User: The target is bacterial D,D-heptose 1,7-bisphosphate phosphatase.

Target sequence: MGARRAIFLDRDGVINENRPDYVKSLAEFIFLPGVSAALRQLAALEMPIVVVSNQSAIHRGLVAQATVDAITRAMQEHIETAGGRIDAVFYCPHRPDEGCMCRKPQPGLFYQAARQLDIQLAGSYVIGDALSDIQAALRIGAQPLLVLTGRGCEQVKLLDEALRRSVPIFTDLLAAAHWVRLRENGG

Starting minibinder: MTKSEELELLKKKALELKEENPGKPSILIRRSKRTGRFSLTISVDKQGNLSPEAEEIQEEFNKVKRS

Computed backbone of the complex, before any changes:
């Protein structure tokens, strides 16, 4: 089947400032510098752009699902005003100890996205700030990209030598987006 | 009925289903004011599934978009 490769993005630490105490309201959702420009650059590729996010604060009782949905709507509106695009958002509300199949590094949300959007997971990109994003990418045959925003500076230290050689590392999402564009356009 | 009108009805149906089932697996449909493109927001259960009702909305959404 001629399914398209996609660009998968983490939310926290990639699009917005990571909060150790979780993003629990719209006021706590703060865009990182350069994100609007990055999403505008990625939108030009005509690839599905999909956010996949662990949101355990929901099942921890710290934020209502309705609030997460409102934050998601505001995020998308802001990105679109700047000329970018997000085609779908998937989030996992589960705590780490719930044994779910969808909390990254488990690949369940990527499988669901592939089903819905007719995505070829192999060769897709996964851009994240954490080892769990890299591990999810490897499990689905995608290219992981690590950003140093959010948890990235601390998480890069968890990569073994093989991963450090094979995982491109960028200062932020804008740098990662530029790299993806060059790779897709230059072939 | 136009495809856009059908998708708007599905958007309303998805919102109503979610409001009736707080905290459950859900689908929301959103339309961009700038481009008119429709997008999805999805939360799933532990097995990675939507409810049967939300899955029907998802399937109808995809069918309308393809037609």
């Amino acid at each position: 089947m001629g399914a398209r490769r996609a660009i998968f993005l983490d939310r926290d630490g990639v699009i917005n400032e990571n909060r150790p105490d979780y993003v629990k309201s719209l006021a706590e959702f703060i865009f990182l510098p350069g994100v609007s420009a990055a999403l505008r650059q990625l939108a030009a590729l005509e690839m599905p752009i999909v956010v996949v996010s662990n949101q355990s604060a929901i099942h921890r009782g710290l934020v209502a699902q309705a609030t997460v949905d409102a934050i998601t709507r505001a995020m998308q509106e802001h990105i679109e005003t700047a000329g970018g695009r997000i085609d779908a958002v998937f989030y996992c509300p589960h705590r780490p100890d719930e044994g779910c199949m969808c909390r990254k590094p488990q690949p369940g949300l990527f499988y669901q996205a592939a089903r819905q959007l007719d995505i070829q997971l192999a060769g897709s990109y996964v851009i994240g700030d954490a080892l769990s994003d890299i591990q999810a990418a490897l499990r689905i045959g995608a290219q992981p990209l690590l950003v140093l925003t959010g948890r990235g500076c601390e998480q890069v230290k968890l990569l073994d030598e093989a991963l450090r050689r094979s995982v491109p590392i960028f200062t932020d999402l804008l740098a990662a987006a530029h790299w993806v564009r060059l790779r897709e356009n230059g072939g | 009925m136009t495809k856009s009108e059908e998708l708007e009805l599905l958007k309303k149906k998805a919102l109503e289903l979610k409001e009736e089932n707080p905290g459950k697996p859900s689908i929301l449909i959103r339309r961009s004011k700038r481009t008119g493109r429709f997008s999805l927001t999805i939360s799933v259960d532990k097995q990675g599934n939507l409810s049967p009702e939300a899955e029907e909305i998802q399937e109808e959404f995809n069918k309308v978009k393809r037609s």

All structures and binding changes here are computed, not measured in the lab.

Is the p.Lys18Arg variant predicted to bind less well than the starting design?

Reply: No, it is predicted to bind better and becomes the incumbent. In the binder's first helix, Lys18 forms a salt bridge with target Asp69. Arginine keeps that bridge and also rests against target Gln65, probably helped by its broader charged tip.

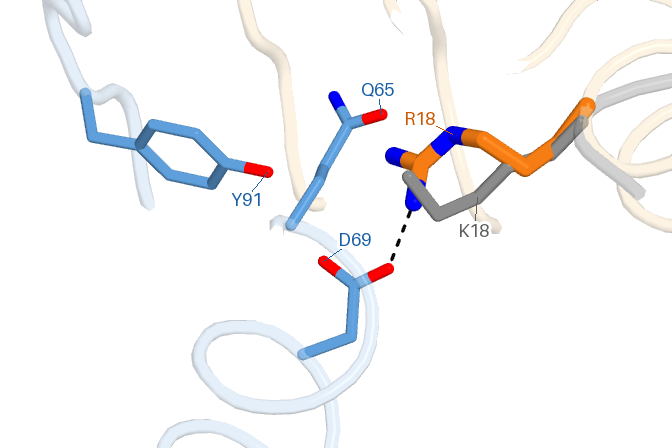
The p.Lys18Arg site near target Gln65, Asp69 and Tyr91, with the old side chain gray, the new one orange and target residues blue. In every panel, a dashed line is a polar contact in that particular model; the description keeps to bonds found in a majority of the models.

User: What happens to binding with p.Ser32His, p.Ser43Gln and p.Asp45Glu together?

Reply: Predicted binding gets much weaker, so the incumbent stays. Ser32, in the binder's first strand, hydrogen-bonds to target Glu80. Ser43 grazes target Gln65, Tyr91 and Pro93, and Asp45 grazes His94 and Cys102. All three replacements are larger and might crowd the interface, but the variant has no reliable docked arrangement to show this.

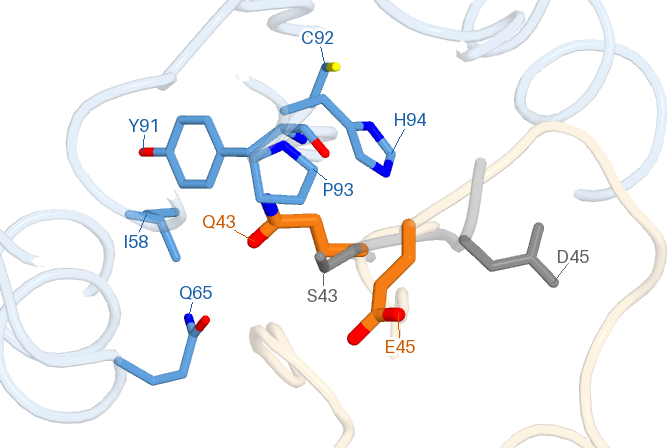
The p.Ser43Gln and p.Asp45Glu sites near target Gln65, Tyr91, Pro93 and His94.

User: Identify the impact of p.Ser32Asn, p.Ile42Lys and p.Asn49Thr on binding strength.

Reply: Predicted strength drops sharply, and we keep the incumbent. Ile42, in the binder's second strand, pairs its backbone with target Val89 and Tyr91 while its side chain meets Phe90 and Gln116. A charge may suit that aromatic neighbor poorly. However, Ser32 and the noncontacting Asn49 change too, and the variant cannot be placed confidently, so the cause stays open.

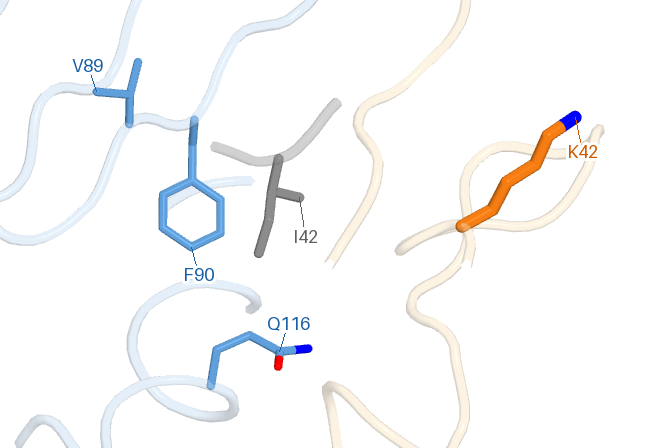
The p.Ile42Lys site, overlaid on the incumbent's pose, near target Val89, Phe90 and Gln116.

User: Does the variant with p.Gly23Ala, p.Arg30Met and p.Ser39Ile bind less well than the incumbent?

Reply: Yes, far less well in the prediction, so it is dropped. Arg30, in the binder's first strand, lies against target Gln76 and forms a salt bridge with Glu80; methionine lies against Asp69, Thr72 and Arg73 instead. In the second strand, Ile39 still touches target Gln76 and Asp87 but lacks serine's hydrogen bond to Gln76. Ala23 makes no lasting contact. Losing the polar pairings may be the cost, even though binder Thr35 and Arg37 now engage Glu80.

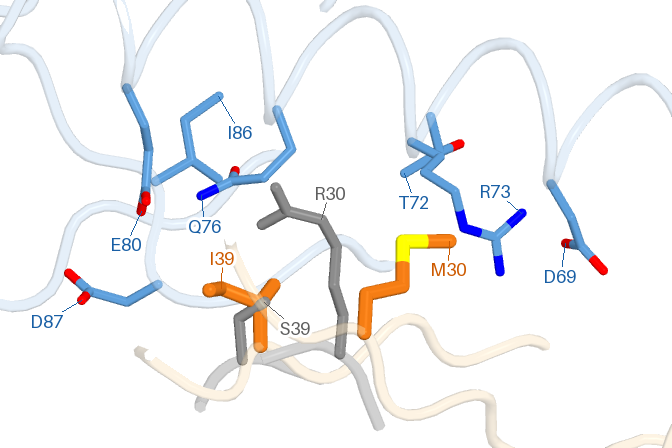
The p.Arg30Met and p.Ser39Ile sites near target Asp69, Arg73, Gln76, Glu80 and Asp87.

User: What happens if we go with p.Leu28Tyr?

Reply: Binding is expected to weaken, and the incumbent stands. Leu28, in the binder's first strand, sits against target Asp69. Tyrosine keeps that contact and adds a hydrogen bond to target Arg73, but binder Ser39 loses touch with target Asp87. The larger ring may shift how the strands sit.

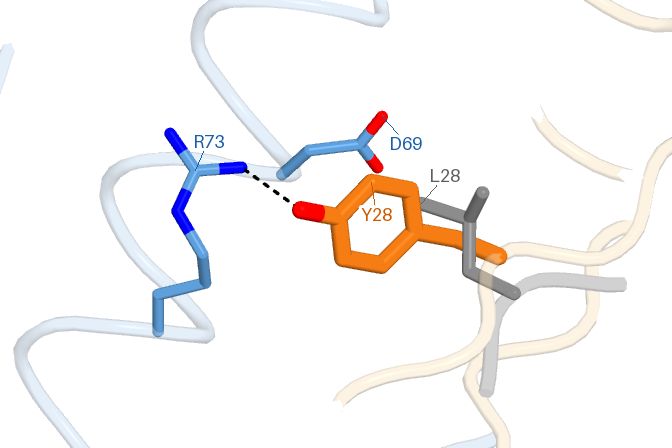
The p.Leu28Tyr site beside target Asp69 and Arg73.

User: How do p.Glu20Lys, p.Pro25Ala and p.Gln58Arg affect binding strength?

Reply: Predicted strength increases, and all three carry forward. In the binder's second helix, Arg58 preserves glutamine's packing and hydrogen bond with target Gln116, though it brings a positive charge near target Arg115. The backbone of binder Gly48 gains a hydrogen bond to target Gln112. Positions 20 and 25 make no steady contact before or after, and no mutation can be credited individually.

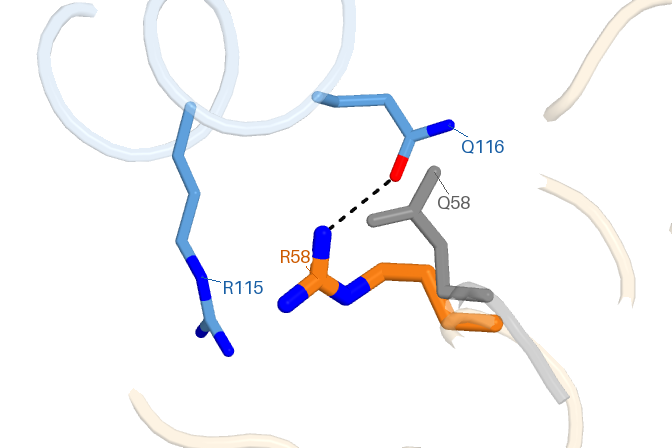
The p.Gln58Arg site beside target Arg115 and Gln116.

User: Does p.Leu28Lys bind less well than the new incumbent?

Reply: Yes, it is predicted to bind less well, so leucine stays. Lysine turns the contact with target Asp69 into a salt bridge, but also approaches the positive target Arg73. Together with the tyrosine result, this suggests that a compact nonpolar side chain fits here better than a longer one with a polar end.

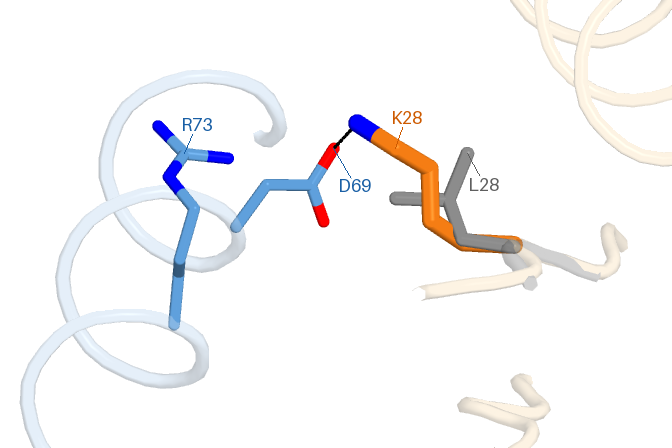
The p.Leu28Lys site beside target Asp69 and Arg73.

User: What happens to binding with p.Asn62Gln?

Reply: It gets weaker in the prediction, and asparagine remains. Asn62, in the binder's second helix, hydrogen-bonds to target Gln116. Glutamine bonds to that residue's backbone instead. The amide chemistry is the same, so the extra carbon probably gives a less suitable reach.

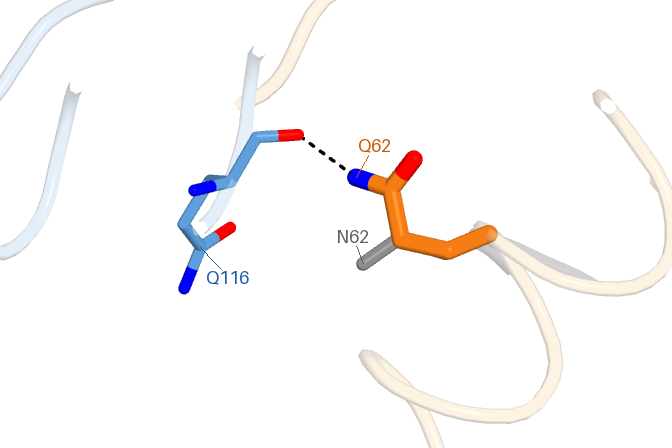
The p.Asn62Gln site beside target Gln116.

User: Identify the impact of p.Thr41Leu, p.Ile42Leu and p.Glu55Gln.

Reply: Computed binding strength falls steeply, and none is kept. Binder Leu41 retains threonine's contacts with target Val89 and Tyr91 and adds Asp69 and Thr72. Leu42 retains the backbone pairing and the Phe90 contact. In the second helix, Gln55 loses glutamate's salt bridge with target Arg115. That loss could matter, as could replacing two beta-branched residues, which favor strands.

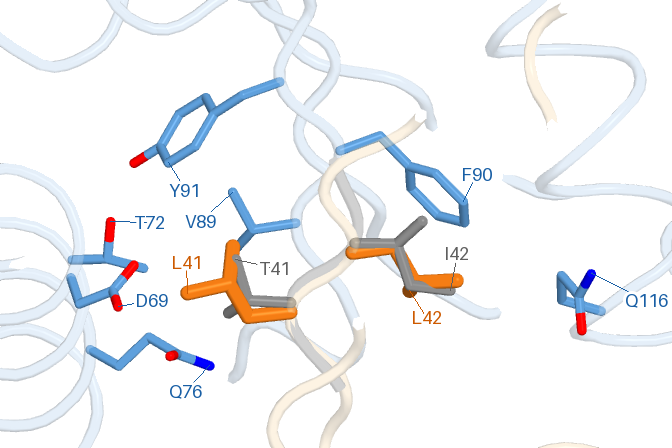
The p.Thr41Leu and p.Ile42Leu sites near target Asp69, Thr72, Val89, Phe90 and Tyr91.

User: Does the p.Arg30Asp variant bind less well than the incumbent?

Reply: Yes, its predicted binding is weaker, so arginine stays. The short, negative aspartate gives up both target Gln76 and the Glu80 salt bridge, and only brushes Arg73. Binder Arg34 also loses contact with target Thr81. This single mutation supports the idea that position 30 needs length and positive charge.

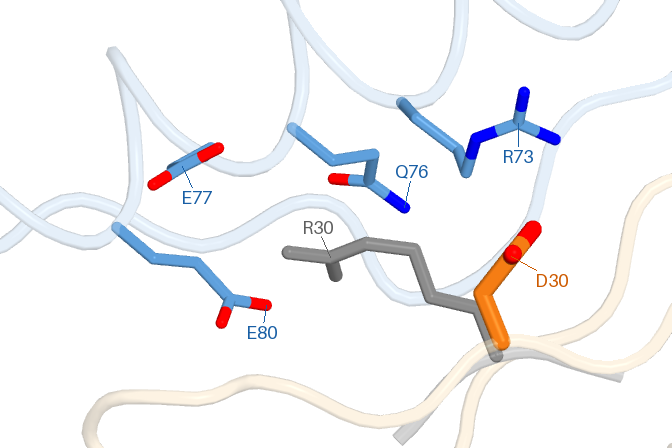
The p.Arg30Asp site near target Arg73, Gln76, Glu77 and Glu80.

User: What if we go with p.Arg18Met, p.Lys46Glu and p.Glu59Val?

Reply: Modelled binding gets much weaker, and the incumbent holds. Methionine cannot form binder Arg18's salt bridge with target Asp69. Loop residue Lys46 lies against target His94, Glu98 and Cys100, where glutamate might be repelled by Glu98. Glu59 only skims target Arg115. No dependable pose emerges, so these explanations remain tentative.

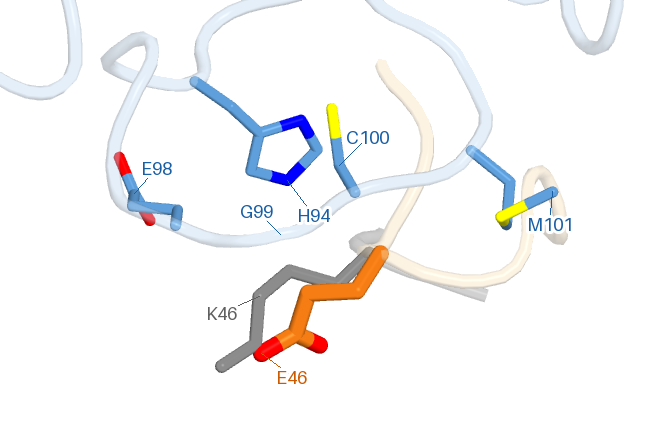
The p.Lys46Glu site near target His94, Glu98, Cys100 and Met101.

User: Identify the impact of p.Gly23Phe, p.Glu55Val and p.Arg58Met on binding strength.

Reply: Predicted strength decreases, so the variant is set aside. Binder Val55 loses the salt bridge to target Arg115. Met58 removes the like-charge pairing with Arg115 and still touches target Gln116, but without the hydrogen bond. Phe23, like the loop glycine, has no stable contact. The lost polar interactions are plausible causes, though their shares cannot be separated.

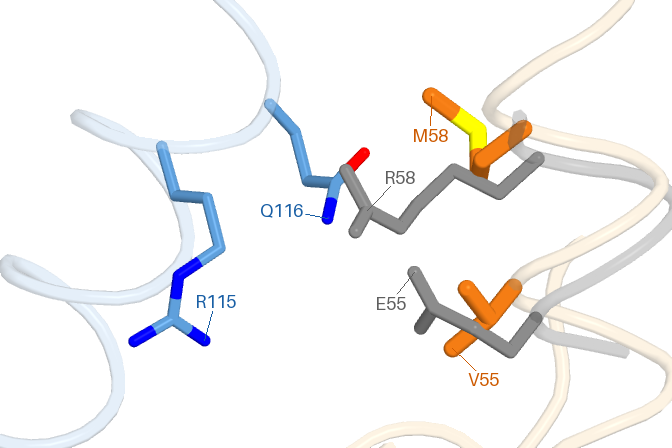
The p.Arg58Met and p.Glu55Val sites beside target Arg115 and Gln116.

User: Does combining p.Ser32Arg, p.Leu40Trp and p.Gln47Phe give weaker binding than the incumbent?

Reply: Yes, much weaker by prediction, and it is not adopted. Binder Arg32 trades serine's hydrogen bond for salt bridges with target Glu80 and Asp87, and Phe47 settles against target Met101. Trp40 keeps the backbone bond to target Val89 and adds one to Asp87, but loses leucine's contact with Gln116. Binder Thr41 also loses Val89, and Asn62 its bond to Gln116. The added bulk may disturb the fit more than the new contacts repay.

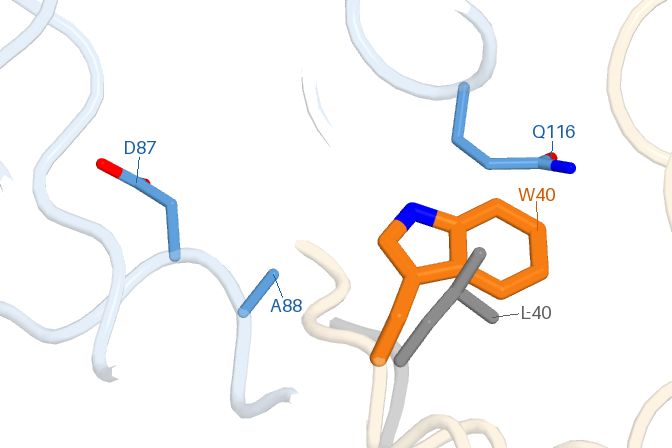
The p.Leu40Trp site near target Asp87, Ala88 and Gln116.

User: What happens to binding with p.Val44His?

Reply: Very little is predicted to change, so valine stays. Just past the binder's second strand, Val44 touches target Cys102 and Gln112. Histidine swaps Cys102 for Phe90 and hydrogen-bonds to Gln112, while binder Glu55 loses its bridge to target Arg115. The gains and losses may cancel, and that bridge does not appear indispensable.

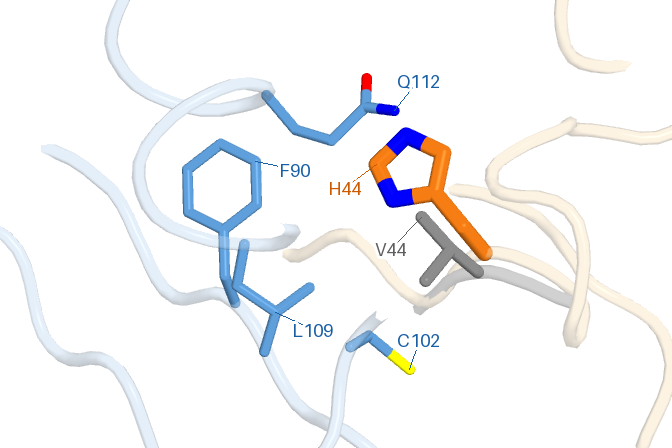
The p.Val44His site near target Phe90, Cys102, Leu109 and Gln112.

User: What is the impact of p.Ser4Thr, p.Lys11Ala and p.Lys24Glu?

Reply: Predicted binding strength increases, making this the incumbent. Positions 4 and 11 lie in the binder's first helix and 24 in the following loop. None holds a steady target contact before or after, so contacts do not explain the gain. An effect on the binder's fold or overall charge is possible.

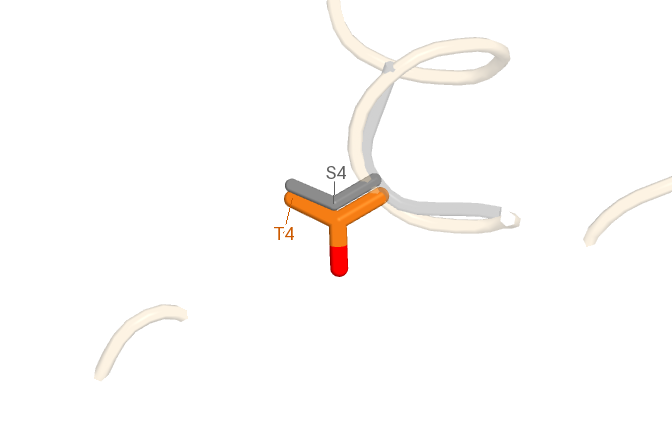
The p.Ser4Thr site, with no target residue close enough to draw.

User: Does the p.Lys46Gln variant bind less well than the incumbent?

Reply: No, it is predicted to bind about as well, and lysine is retained. Glutamine keeps the contacts with target His94 and Cys100 and the backbone bond with Met101. It hydrogen-bonds to the backbone of target Glu98, a residue lysine rests against. A positive charge therefore seems unnecessary here.

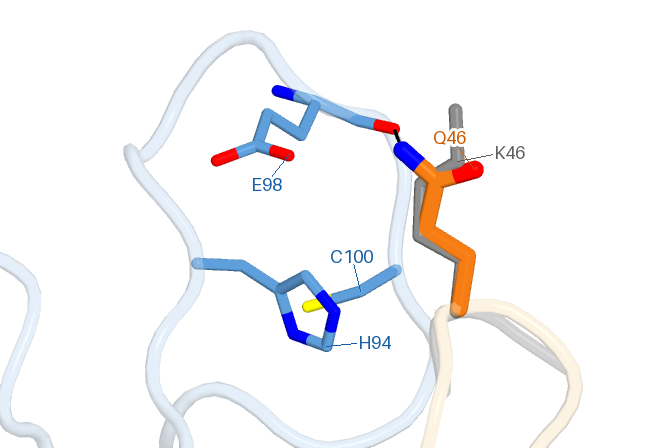
The p.Lys46Gln site near target His94, Glu98 and Cys100.

User: Which design is best overall, and what does this target want?

Reply: The best carries p.Ser4Thr, p.Lys11Ala, p.Lys18Arg, p.Glu20Lys, p.Lys24Glu, p.Pro25Ala and p.Gln58Arg. It is predicted to bind far better than the starting design, with a confidently modelled interface.

Its sequence: MTKTEELELLAKKALELREKNPGEASILIRRSKRTGRFSLTISVDKQGNLSPEAEEIREEFNKVKRS

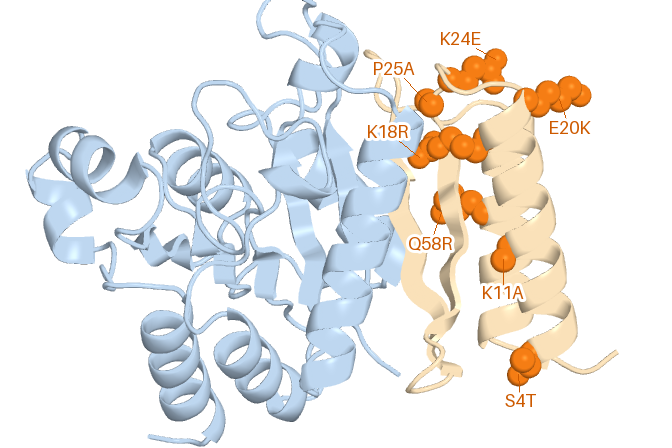
The whole final complex, with the target pale blue, the binder pale orange and side chains that differ from the start as orange spheres.

The predictions favor a binder strand whose Leu40 and Ile42 pair backbone to backbone with target Val89 and Tyr91, with Thr41 against those same residues and Ile42 against Phe90. These binder positions change only alongside others, so their individual side-chain preferences are uncertain.

Around that strand, they favor arginine at binder positions 18 and 30, facing target Asp69 and Glu80, a compact nonpolar residue at 28, and a short amide at 62 for Gln116. The best design also uses small serines at 32 and 39 to hydrogen-bond with target Glu80 and Gln76, and Arg58 for Gln116, though no variant isolates these. Binder position 44 tolerates histidine, and 46 glutamine.

The predictions argue against tyrosine or lysine at 28, aspartate at 30, glutamine at 62, and combinations that enlarge the strand residues or strip their polar pairings. An added salt bridge or hydrogen bond does not by itself make a better design.